# A minibinder for ribosomal protein bL12c

The target is large ribosomal subunit protein bL12c.

Target sequence: MSTKTNEILDILKSITLLEAAELVSQIEETFGVDASAPVGGGFMAAPGGAGTAAAEIVEEKTTFDVIIEDVASDKRVPVLKVVRNLTSLDLKEAKEAITSLPKVIQQGVSKDDAEASKKQLEDAGAKVKIS

Starting design: SDEAQRAETDQAVFNVLMEFIDEEPPIDELIRVVERLYRRLRRLKRRASPVNARRIRRIMREARLLIRFLRRKRAKGKPVNLSFVYEALYEMLN

Predicted structure:
């Protein structure tokens, strides 16, 4: 057994899960390998956009979340209807989505879908944020 | 206005829906609350415009059907599917 191998093993035994995750990330960066990710997912996305995306820290987002921030008591019915139309939530979930605020009601949608949802919710009387 | 009358009707139904959805009351209380809703809808209909009166009549028919359904379940000693009751109340808001 090489002394280096034993030293690495001892260090691995003593590190936290967070430290192990950081180590895996640094190995991937240093050697240009993806130790655990599907090749198509990370690699294919990189050629399609990452040629310029890695240099564009403020590049335009492609997925958005729609968040209800507030609903007035007298607007709960129209907002509930819009939430039921926009989502597959059952009534209890939809009621919680308009009362346990702020609440993310859509995740990972396109900009156009997020804006359409925001408009419908605002027309019904909700205060809405896209992030 | 017609929009204000519609909103008042919707609020009456919504209050009943919220009472049931969080508390899951026993079937006798379910029946009493929907019967109270029916009586309130009748009062709202008397003051309503022709457009809203037609809508309120539809909602009243649905409430009566729900009352009959609940009374049959109680009479037979059968459990009530509360999700069905919640969706029936929600459909009144259409």
């Amino acid at each position: 057994m090489s002394t280096k191998t034993n030293e690495i093993l001892d260090i691995l035994k003593s590190i936290t899960l967070l430290e192990a995750a950081e180590l895996v990330s640094q190995i991937e960066e240093t050697f240009g390998v993806d130790a655990s990710a599907p090749v198509g997912g990370g690699f294919m996305a990189a050629p399609g956009g990452a040629g310029t995306a890695a240099a564009e820290i403020v590049e335009e987002k492609t997925t958005f979340d729609v968040i209800i921030e507030d609903v007035a008591s007298d607007k709960r019915v129209p907002v509930l209807k819009v939430v039921r139309n926009l989502t597959s939530l059952d009534l209890k979930e939809a009621k919680e989505a308009i009362t346990s605020l702020p609440k993310v009601i859509q995740q990972g949608v396109s900009k156009d879908d997020a804006e359409a949802s925001k408009k419908q919710l605002e027309d019904a009387g909700a205060k809405v944020k896209i992030s | 206005s017609d929009e204000a009358q519609r909103a008042e009707t919707d609020q009456a139904v919504f209050n009943v829906l919220m009472e049931f959805i969080d508390e899951e009351p026993p079937i006798d209380e379910l029946i009493r609350v929907v019967e109270r809703l029916y009586r309130r809808l009748r009062r709202l209909k008397r003051r309503a415009s022709p457009v809203n009166a037609r809508r309120i009549r539809r909602i009243m028919r649905e409430a009566r059907l729900l009352i009959r359904f609940l009374r049959r379940k109680r009479a037979k000693g059968k459990p009530v599917n509360l999700s069905f009751v919640y969706e029936a109340l929600y459909e009144m808001l259409n």

Every structure and every effect on binding described here is a computational prediction, not a measurement.

## Binder helices 1 and 4 near target V77, L80 and K81

Step 1 makes the binder changes F14Y/Y90I/L93T. F14 rests on target R76, V77 and L80, and Y90 on target L80, R84 and L91. L93 lies against target V77, and its backbone hydrogen-bonds to target K81. The combination is predicted to weaken binding greatly, and the starting design remains the incumbent. The variant has no reliable placement on the target. Shrinking two residues on this largely nonpolar surface may be responsible, but no change is isolated.

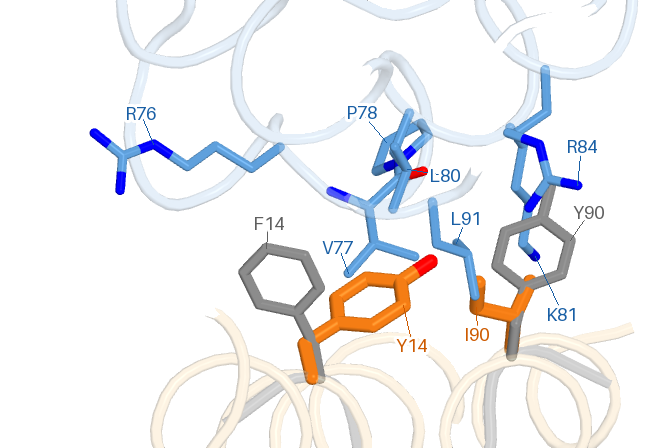
Y90I and F14Y laid onto the earlier pose near target R76, V77, L80, R84 and L91, with old side chains gray, new ones orange and target residues blue. In every panel, a dashed line is a polar contact in that particular model; only those that persist from model to model count as bonds in the text.

Step 2 is R6N, in helix 1, where the arginine sits close to the similarly charged target K81. The change is computed to be favorable and joins the incumbent. N6 makes no lasting contact, while binder Y86 now settles against target L91 and K92. The benefit probably comes from relieving charge repulsion.

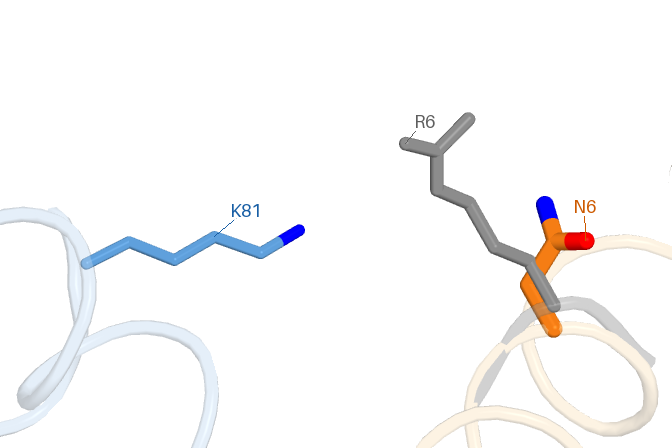
R6N beside target K81.

Step 3 pairs F14Y/V51R. In the incumbent, F14 touches target R76, V77, L80 and I98, while V51, in helix 3, has no regular partner on the target. The pair is predicted to strengthen binding, and both changes carry forward. Y14 keeps R76, V77 and L80 but lets go of I98, and R51 stays out of contact. Tyrosine evidently fits here, though the contacts neither explain the gain nor assign it to either change.

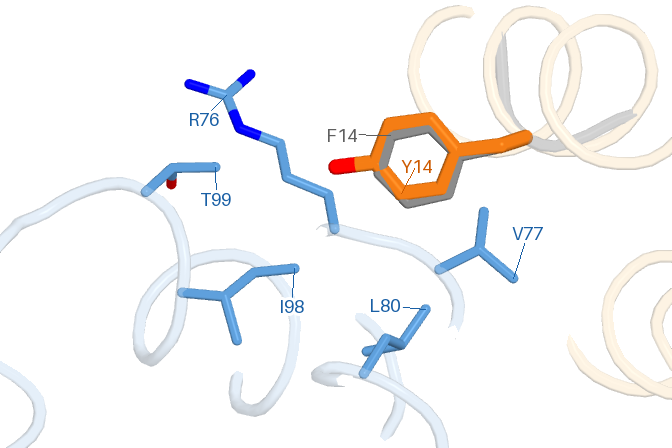
F14Y with the old binder laid onto the new pose, near target R76, V77, L80 and I98.

Step 4, S83R/Y90F, alters helix 4. S83 has no stable target contact, and Y90 covers target L80, R84 and L91. The result is computed to be unfavorable, so the incumbent stands. R83 only grazes target D90, and F90 keeps the tyrosine's neighbors and adds target K81. Elsewhere, binder Y14 leaves target R76, and binder K76 loses a salt bridge to target E28. Those distant losses may outweigh the added contact.

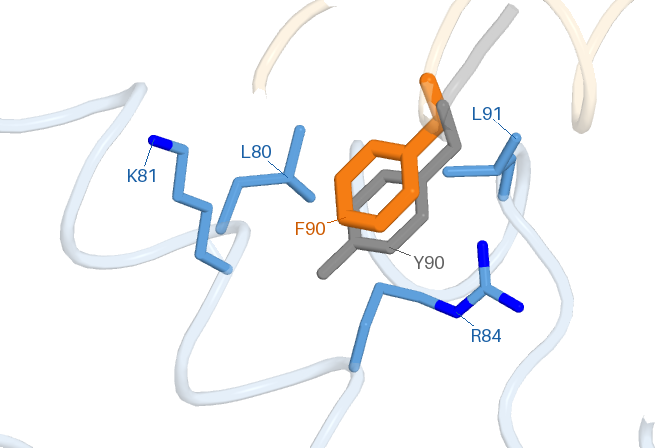
Y90F among target L80, K81, R84 and L91.

## Binder helix 3, helix 4 and the loop between them

Step 5 tries K78R/Y90F. Loop residue K78 forms a salt bridge with target D34, and Y90 lies across target L80, R84 and L91. This pair is predicted to destabilize the complex severely and is dropped. No dependable binding arrangement emerges, so there are no new contacts to interpret. Both substitutions are conservative, and Y90F, shared with step 4, is a suspect without being isolated.

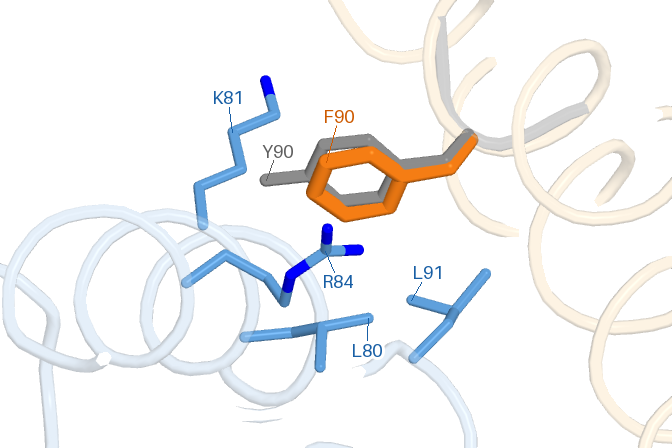
Y90F with target L80, K81, R84 and L91.

Step 6 is F69I alone, replacing a helix 3 ring that leans on target A21. It is predicted to be very harmful and is not kept. I69 finds no consistent partner. The salt bridges from binder E24 to target K92 and from binder R72 to target E29 also disappear, as does binder Y86's contact with target L91. In this background, the shorter side chain seems unable to reach the target, which may loosen the wider fit.

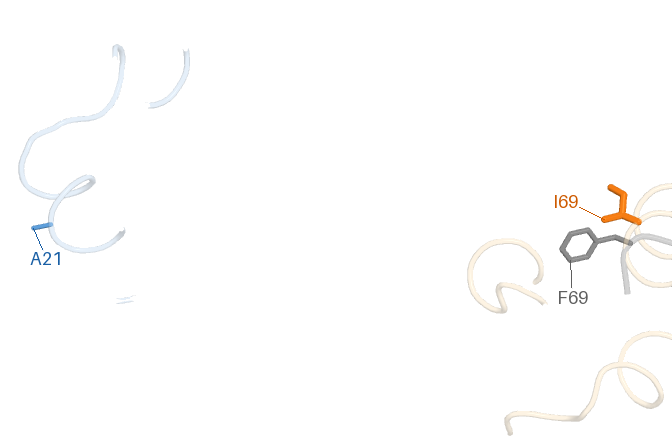
F69I next to target A21.

Step 7, Y86E, changes the helix 4 residue that lies along target L91 and K92. Binding is predicted to weaken sharply, and the incumbent keeps its tyrosine. E86 forms a salt bridge with target K95, binder L17 also engages K95, and binder Y14 regains target I98. However, binder D22 loses its own bridge to K95, and binder I21 comes away from L91 and K92. The new ion pair appears to displace an existing one while giving up nonpolar cover.

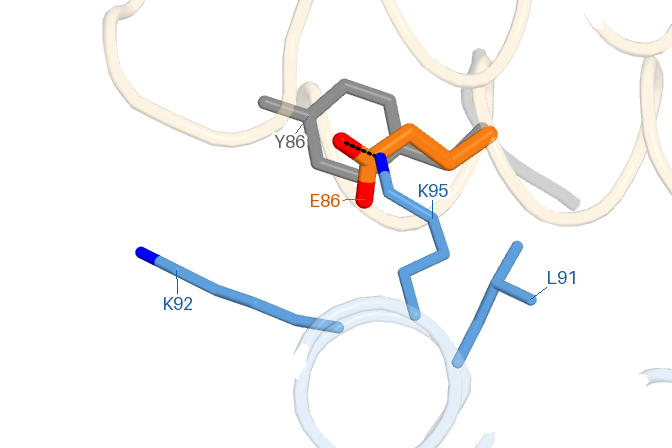
Y86E near target L91, K92 and K95.

Step 8 makes E87S/M92F, both in helix 4. E87 forms a salt bridge with target R84 and touches target L91, whereas M92 just brushes target L18. The pair is computed to be strongly unfavorable and is discarded. The binder cannot be placed with confidence. Serine cannot supply the charge that R84 pairs with, and a rigid ring may crowd position 92, so either change could be the cause.

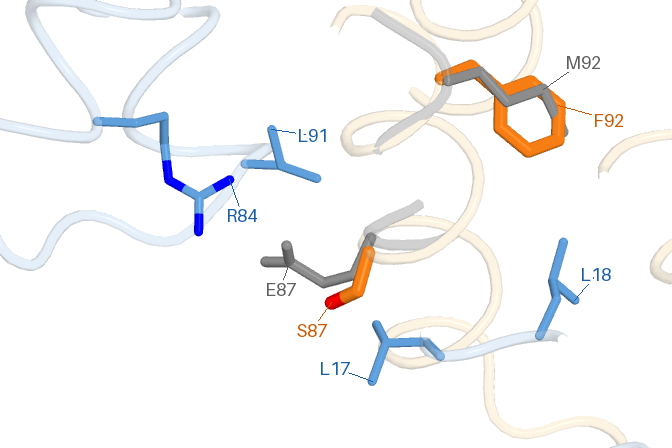
E87S and M92F laid onto the earlier pose, near target L17, L18, R84 and L91.

Step 9 combines L30M/F69I/K78R. L30, in helix 2, makes no regular target contact, F69 meets target A21, and K78 pairs with target D34. Together they are predicted to stabilize the complex, and all three enter the incumbent. M30 remains out of contact, I69 now rests on target L18, and R78 bridges both target E28 and D34. Binder E91 gives up a hydrogen bond to the backbone of target L17.

Arginine's broad charged group plausibly suits the neighboring acids, and isoleucine suits a leucine partner. Yet F69I and K78R appear in steps 6 and 5 with the opposite outcome, so their value seems to depend on context, and no single change earns the credit.

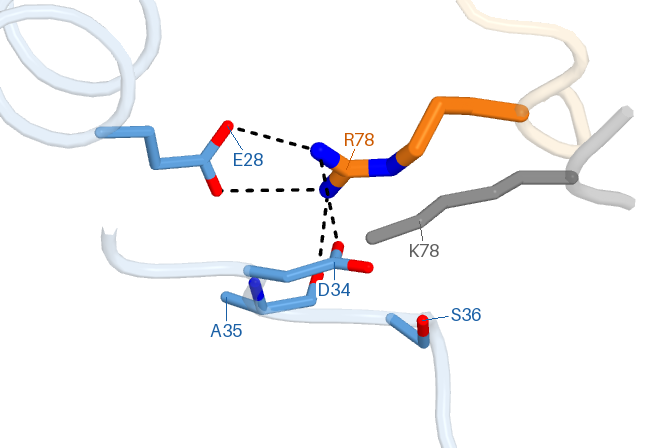
K78R with target E28, D34, A35 and S36.

## Binder helix 4 along target L17, R84 and L91

Step 10 applies S83R/Y86E/Y90F. S83 is clear of the target, Y86 touches target L91 and K92, and Y90 spans target L80, R84 and L91. The set is predicted to be roughly neutral, and the incumbent is retained. R83 skims target D90, E86 has only a faint contact with L91, and F90 adds target K81. Binder E24 loses its bridge to K92. The contacts do not explain why changes from steps 4 and 7 are tolerated together in this background.

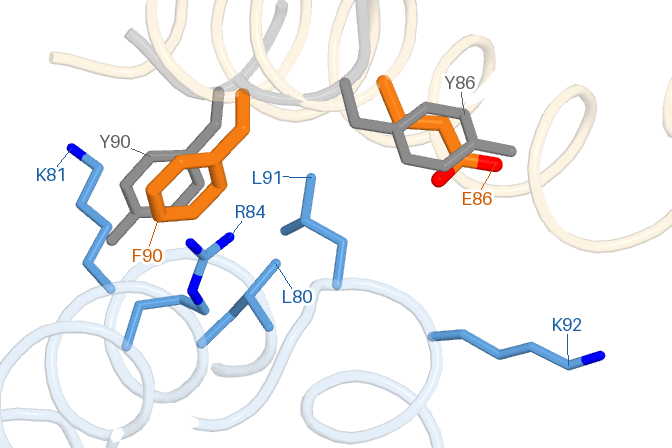
Y90F and Y86E near target L80, K81, R84, L91 and K92.

Step 11, E87Y/E91K, replaces two acidic residues. E87 pairs with target R84 and lies against target L91, while binder E91 rests on target L17. The changes are predicted to destabilize the complex greatly and are set aside. Y87 makes only glancing contact with R84 and L91, and K91 has no steady partner. Binder L66 also leaves target L18, and binder Y86 leaves target K92. As in step 8, removing the acid opposite R84 is a plausible cause, though again it has company.

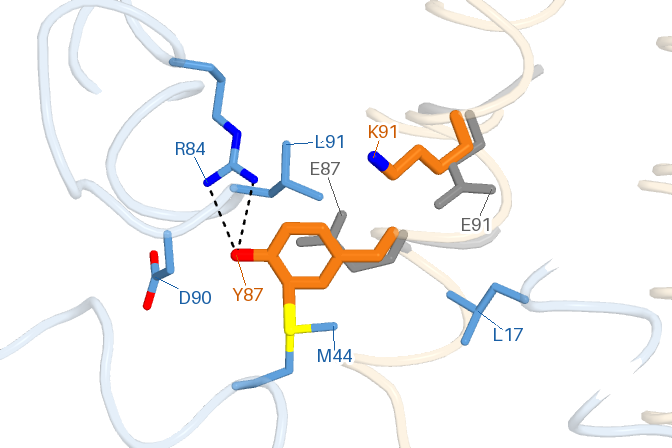
E87Y and E91K near target L17, R84, D90 and L91.

Step 12 makes R68S/E91W/L93T. R68, in helix 3, lightly touches target E22, and E91 meets target L17. L93 covers target V77 and hydrogen-bonds through its backbone to target K81. The trio is computed to be highly unfavorable and is not adopted. S68 and W91 are both out of contact. T93 keeps the backbone bond, and binder N94 gains a hydrogen bond to K81, but T93 and binder D10 both lose V77. An added polar bond probably cannot repay the lost packing at V77 and L17.

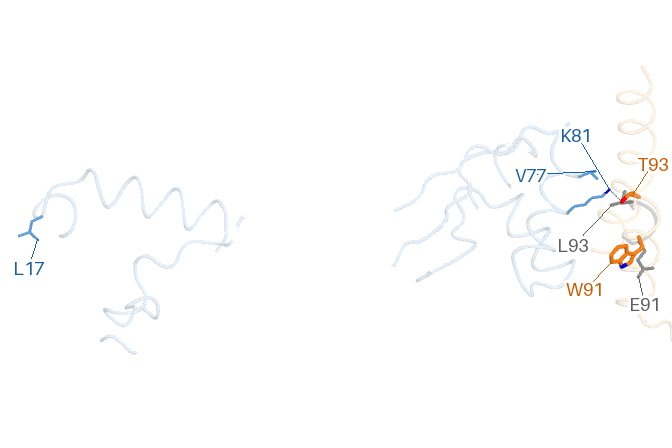
L93T and E91W with target L17, V77 and K81.

Step 13 is Y90F by itself, removing just the hydroxyl from the ring that covers target L80, R84 and L91. It is predicted to weaken binding substantially, so Y90 stays. F90 retains those neighbors and adds target K81, which leaves the drop unexplained by the contacts. The hydroxyl may suit a site bordered by charged residues, although step 10 suggests that other changes can mask its loss.

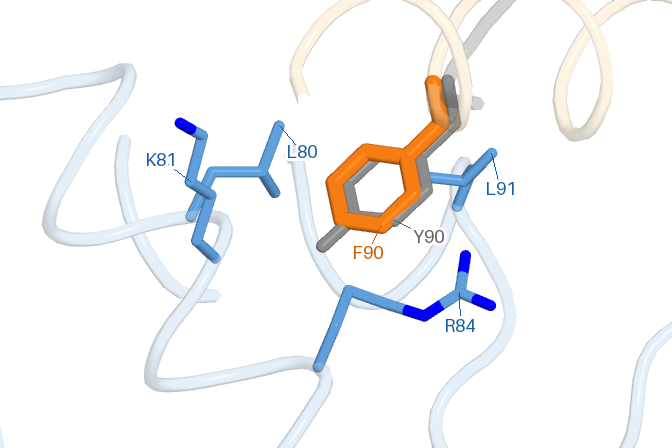
Y90F against target L80, K81, R84 and L91.

## The target's L17–E29 helix and the V77 patch

Step 14 pairs R72S/N94T. R72, in helix 3, lies against target S25, hydrogen-bonds to it and forms a salt bridge with target E29. N94, the binder's terminal residue, grazes target K81. The pair is predicted to be harmless but brings no clear gain, and the incumbent stands. Neither S72 nor T94 holds a target contact. The polar links of R72 seem dispensable here, perhaps because water can satisfy the same groups.

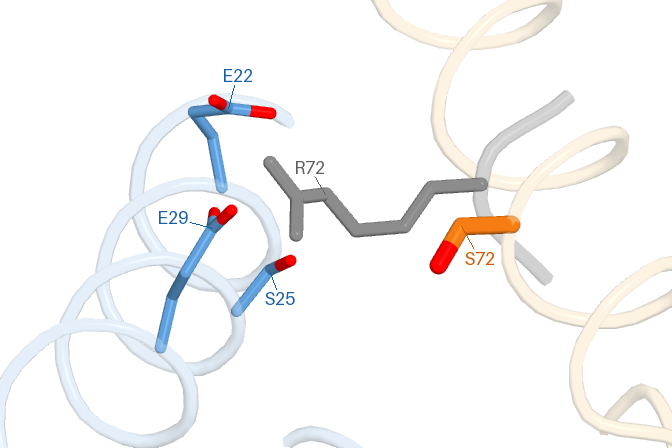
R72S near target E22, S25 and E29.

Step 15 makes D10S/Q11R/L65Y. In helix 1, D10 touches target V77 and Q11 brushes target S73. In helix 3, L65 rests on target L18 and E19. Predicted binding is about the same, and the changes are not carried forward. S10 keeps V77, while R11 and Y65 have no lasting partners. The binder repositions, taking its E62 and L66 off L18 and its R55 away from the like-charged target K81. Less repulsion may offset the lost packing.

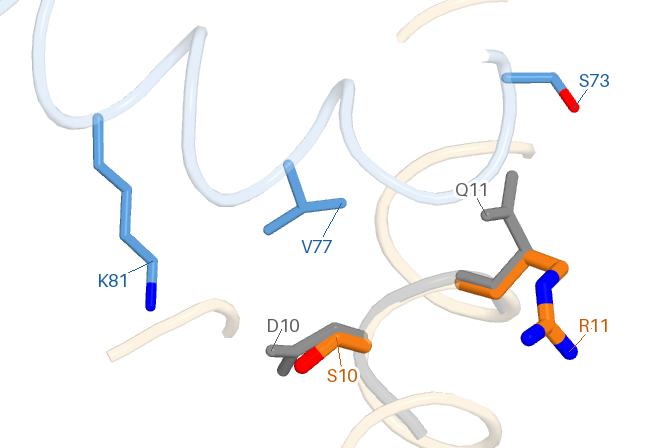
D10S and Q11R near target S73, V77 and K81.

Step 16 is L66Y/F84L. L66, in helix 3, touches target L18, and F84, in helix 4, sits against target L17, L18 and A21. The pair is predicted to be very harmful and is dropped. Neither new side chain keeps hold of the target, the binder sits differently, and its E62, L65 and A88 also lose L18. Enlarging one residue while shrinking the other probably spoils the nonpolar cradle around that leucine.

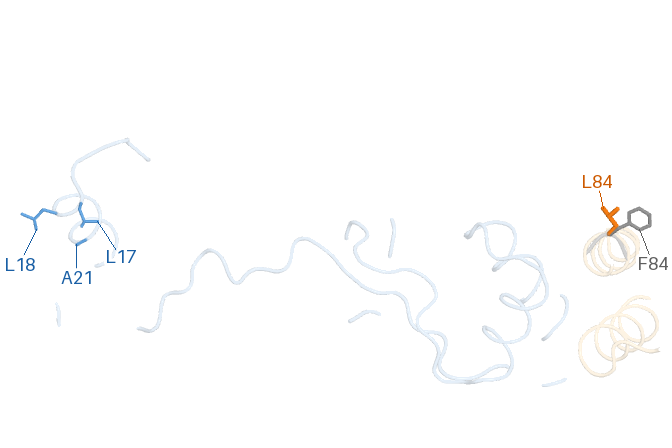
F84L beside target L17, L18 and A21.

Step 17 tries Y14G/L66V/R72S. Y14 covers target R76, V77 and L80, L66 meets target L18, and R72 engages target S25 and E29. The set is computed to be unfavorable, leaving the incumbent in place. G14 scarcely reaches V77, and V66 and S72 are out of contact. As the binder moves, its M18 gains target R76, but its D10 loses V77 and its F84 loses target L17 and L18. Since R72S is tolerated in step 14, the reduced bulk at 14 and 66 is the likelier cause.

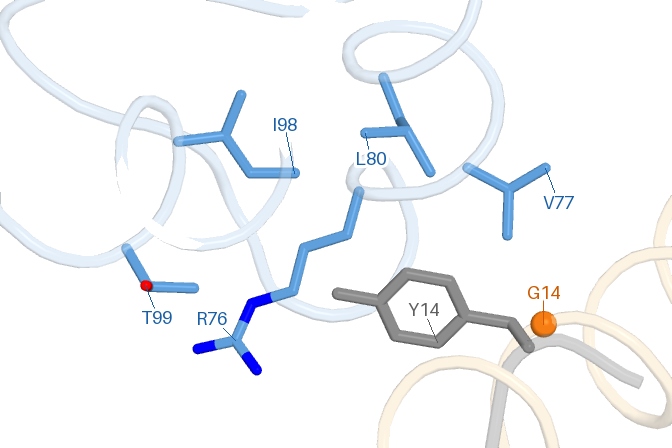
Y14G near target R76, V77, L80 and I98.

Step 18, E62Y/I69R, changes two helix 3 residues that both lie against target L18. It is predicted to destabilize the complex markedly and is not kept. Y62 and R69 find no stable partners, and the binder slips into another position, with its L65 and L66 off L18 and its F84 off target L17. A bulky ring and a long charged side chain are probably a poor match for this closely packed leucine.

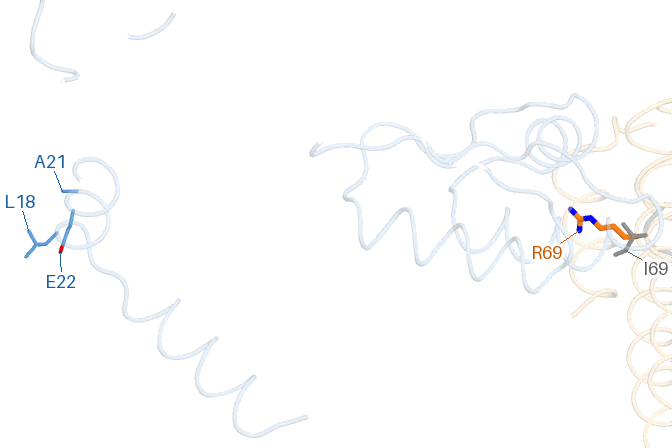
I69R near target L18, A21 and E22.

## What the target wants from a binder

The best design is the incumbent from step 9, carrying R6N/F14Y/L30M/V51R/F69I/K78R. It is predicted to bind far more strongly than the starting design, and its interface is modelled with confidence.

Final design: SDEAQNAETDQAVYNVLMEFIDEEPPIDEMIRVVERLYRRLRRLKRRASPRNARRIRRIMREARLLIRILRRKRAKGRPVNLSFVYEALYEMLN

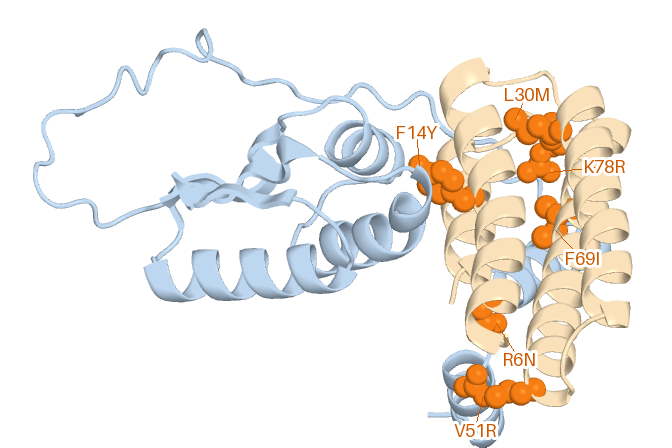
The whole final complex, with the target pale blue, the binder pale orange and side chains that differ from the start as orange spheres.

The predictions favor nonpolar cover on two target surfaces. One centers on target L17, L18 and A21, met by binder F84 and surrounded by E62, L65, L66, I69, A88 and E91. Every variant that loses the contact between F84 and target L17 is predicted to bind less well, whereas some loss around L18 is tolerated. The other runs across target V77, L80 and L91. It suits an aromatic ring at binder position 14, tyrosine at 86 and 90, and aliphatic residues at 21 and 93. Y90 has direct support from a single substitution, as does Y86 in an earlier background.

Around these surfaces, the predictions favor complementary charge. Binder E87 faces target R84, binder D22 and E24 face target K95 and K92, and binder R78 faces target E28 and D34. Binder position 6, near target K81, does better as asparagine than as arginine, while the salt bridge from binder R72 appears optional.

The predictions argue against positive charge near target K81, against removing the acid opposite target R84, and against exchanging nonpolar packing for a new polar contact. They also discourage reshaping several residues around target L18 at once. Even conservative changes need checking in each new background, since F69I, Y86E and Y90F all fare differently depending on what accompanies them.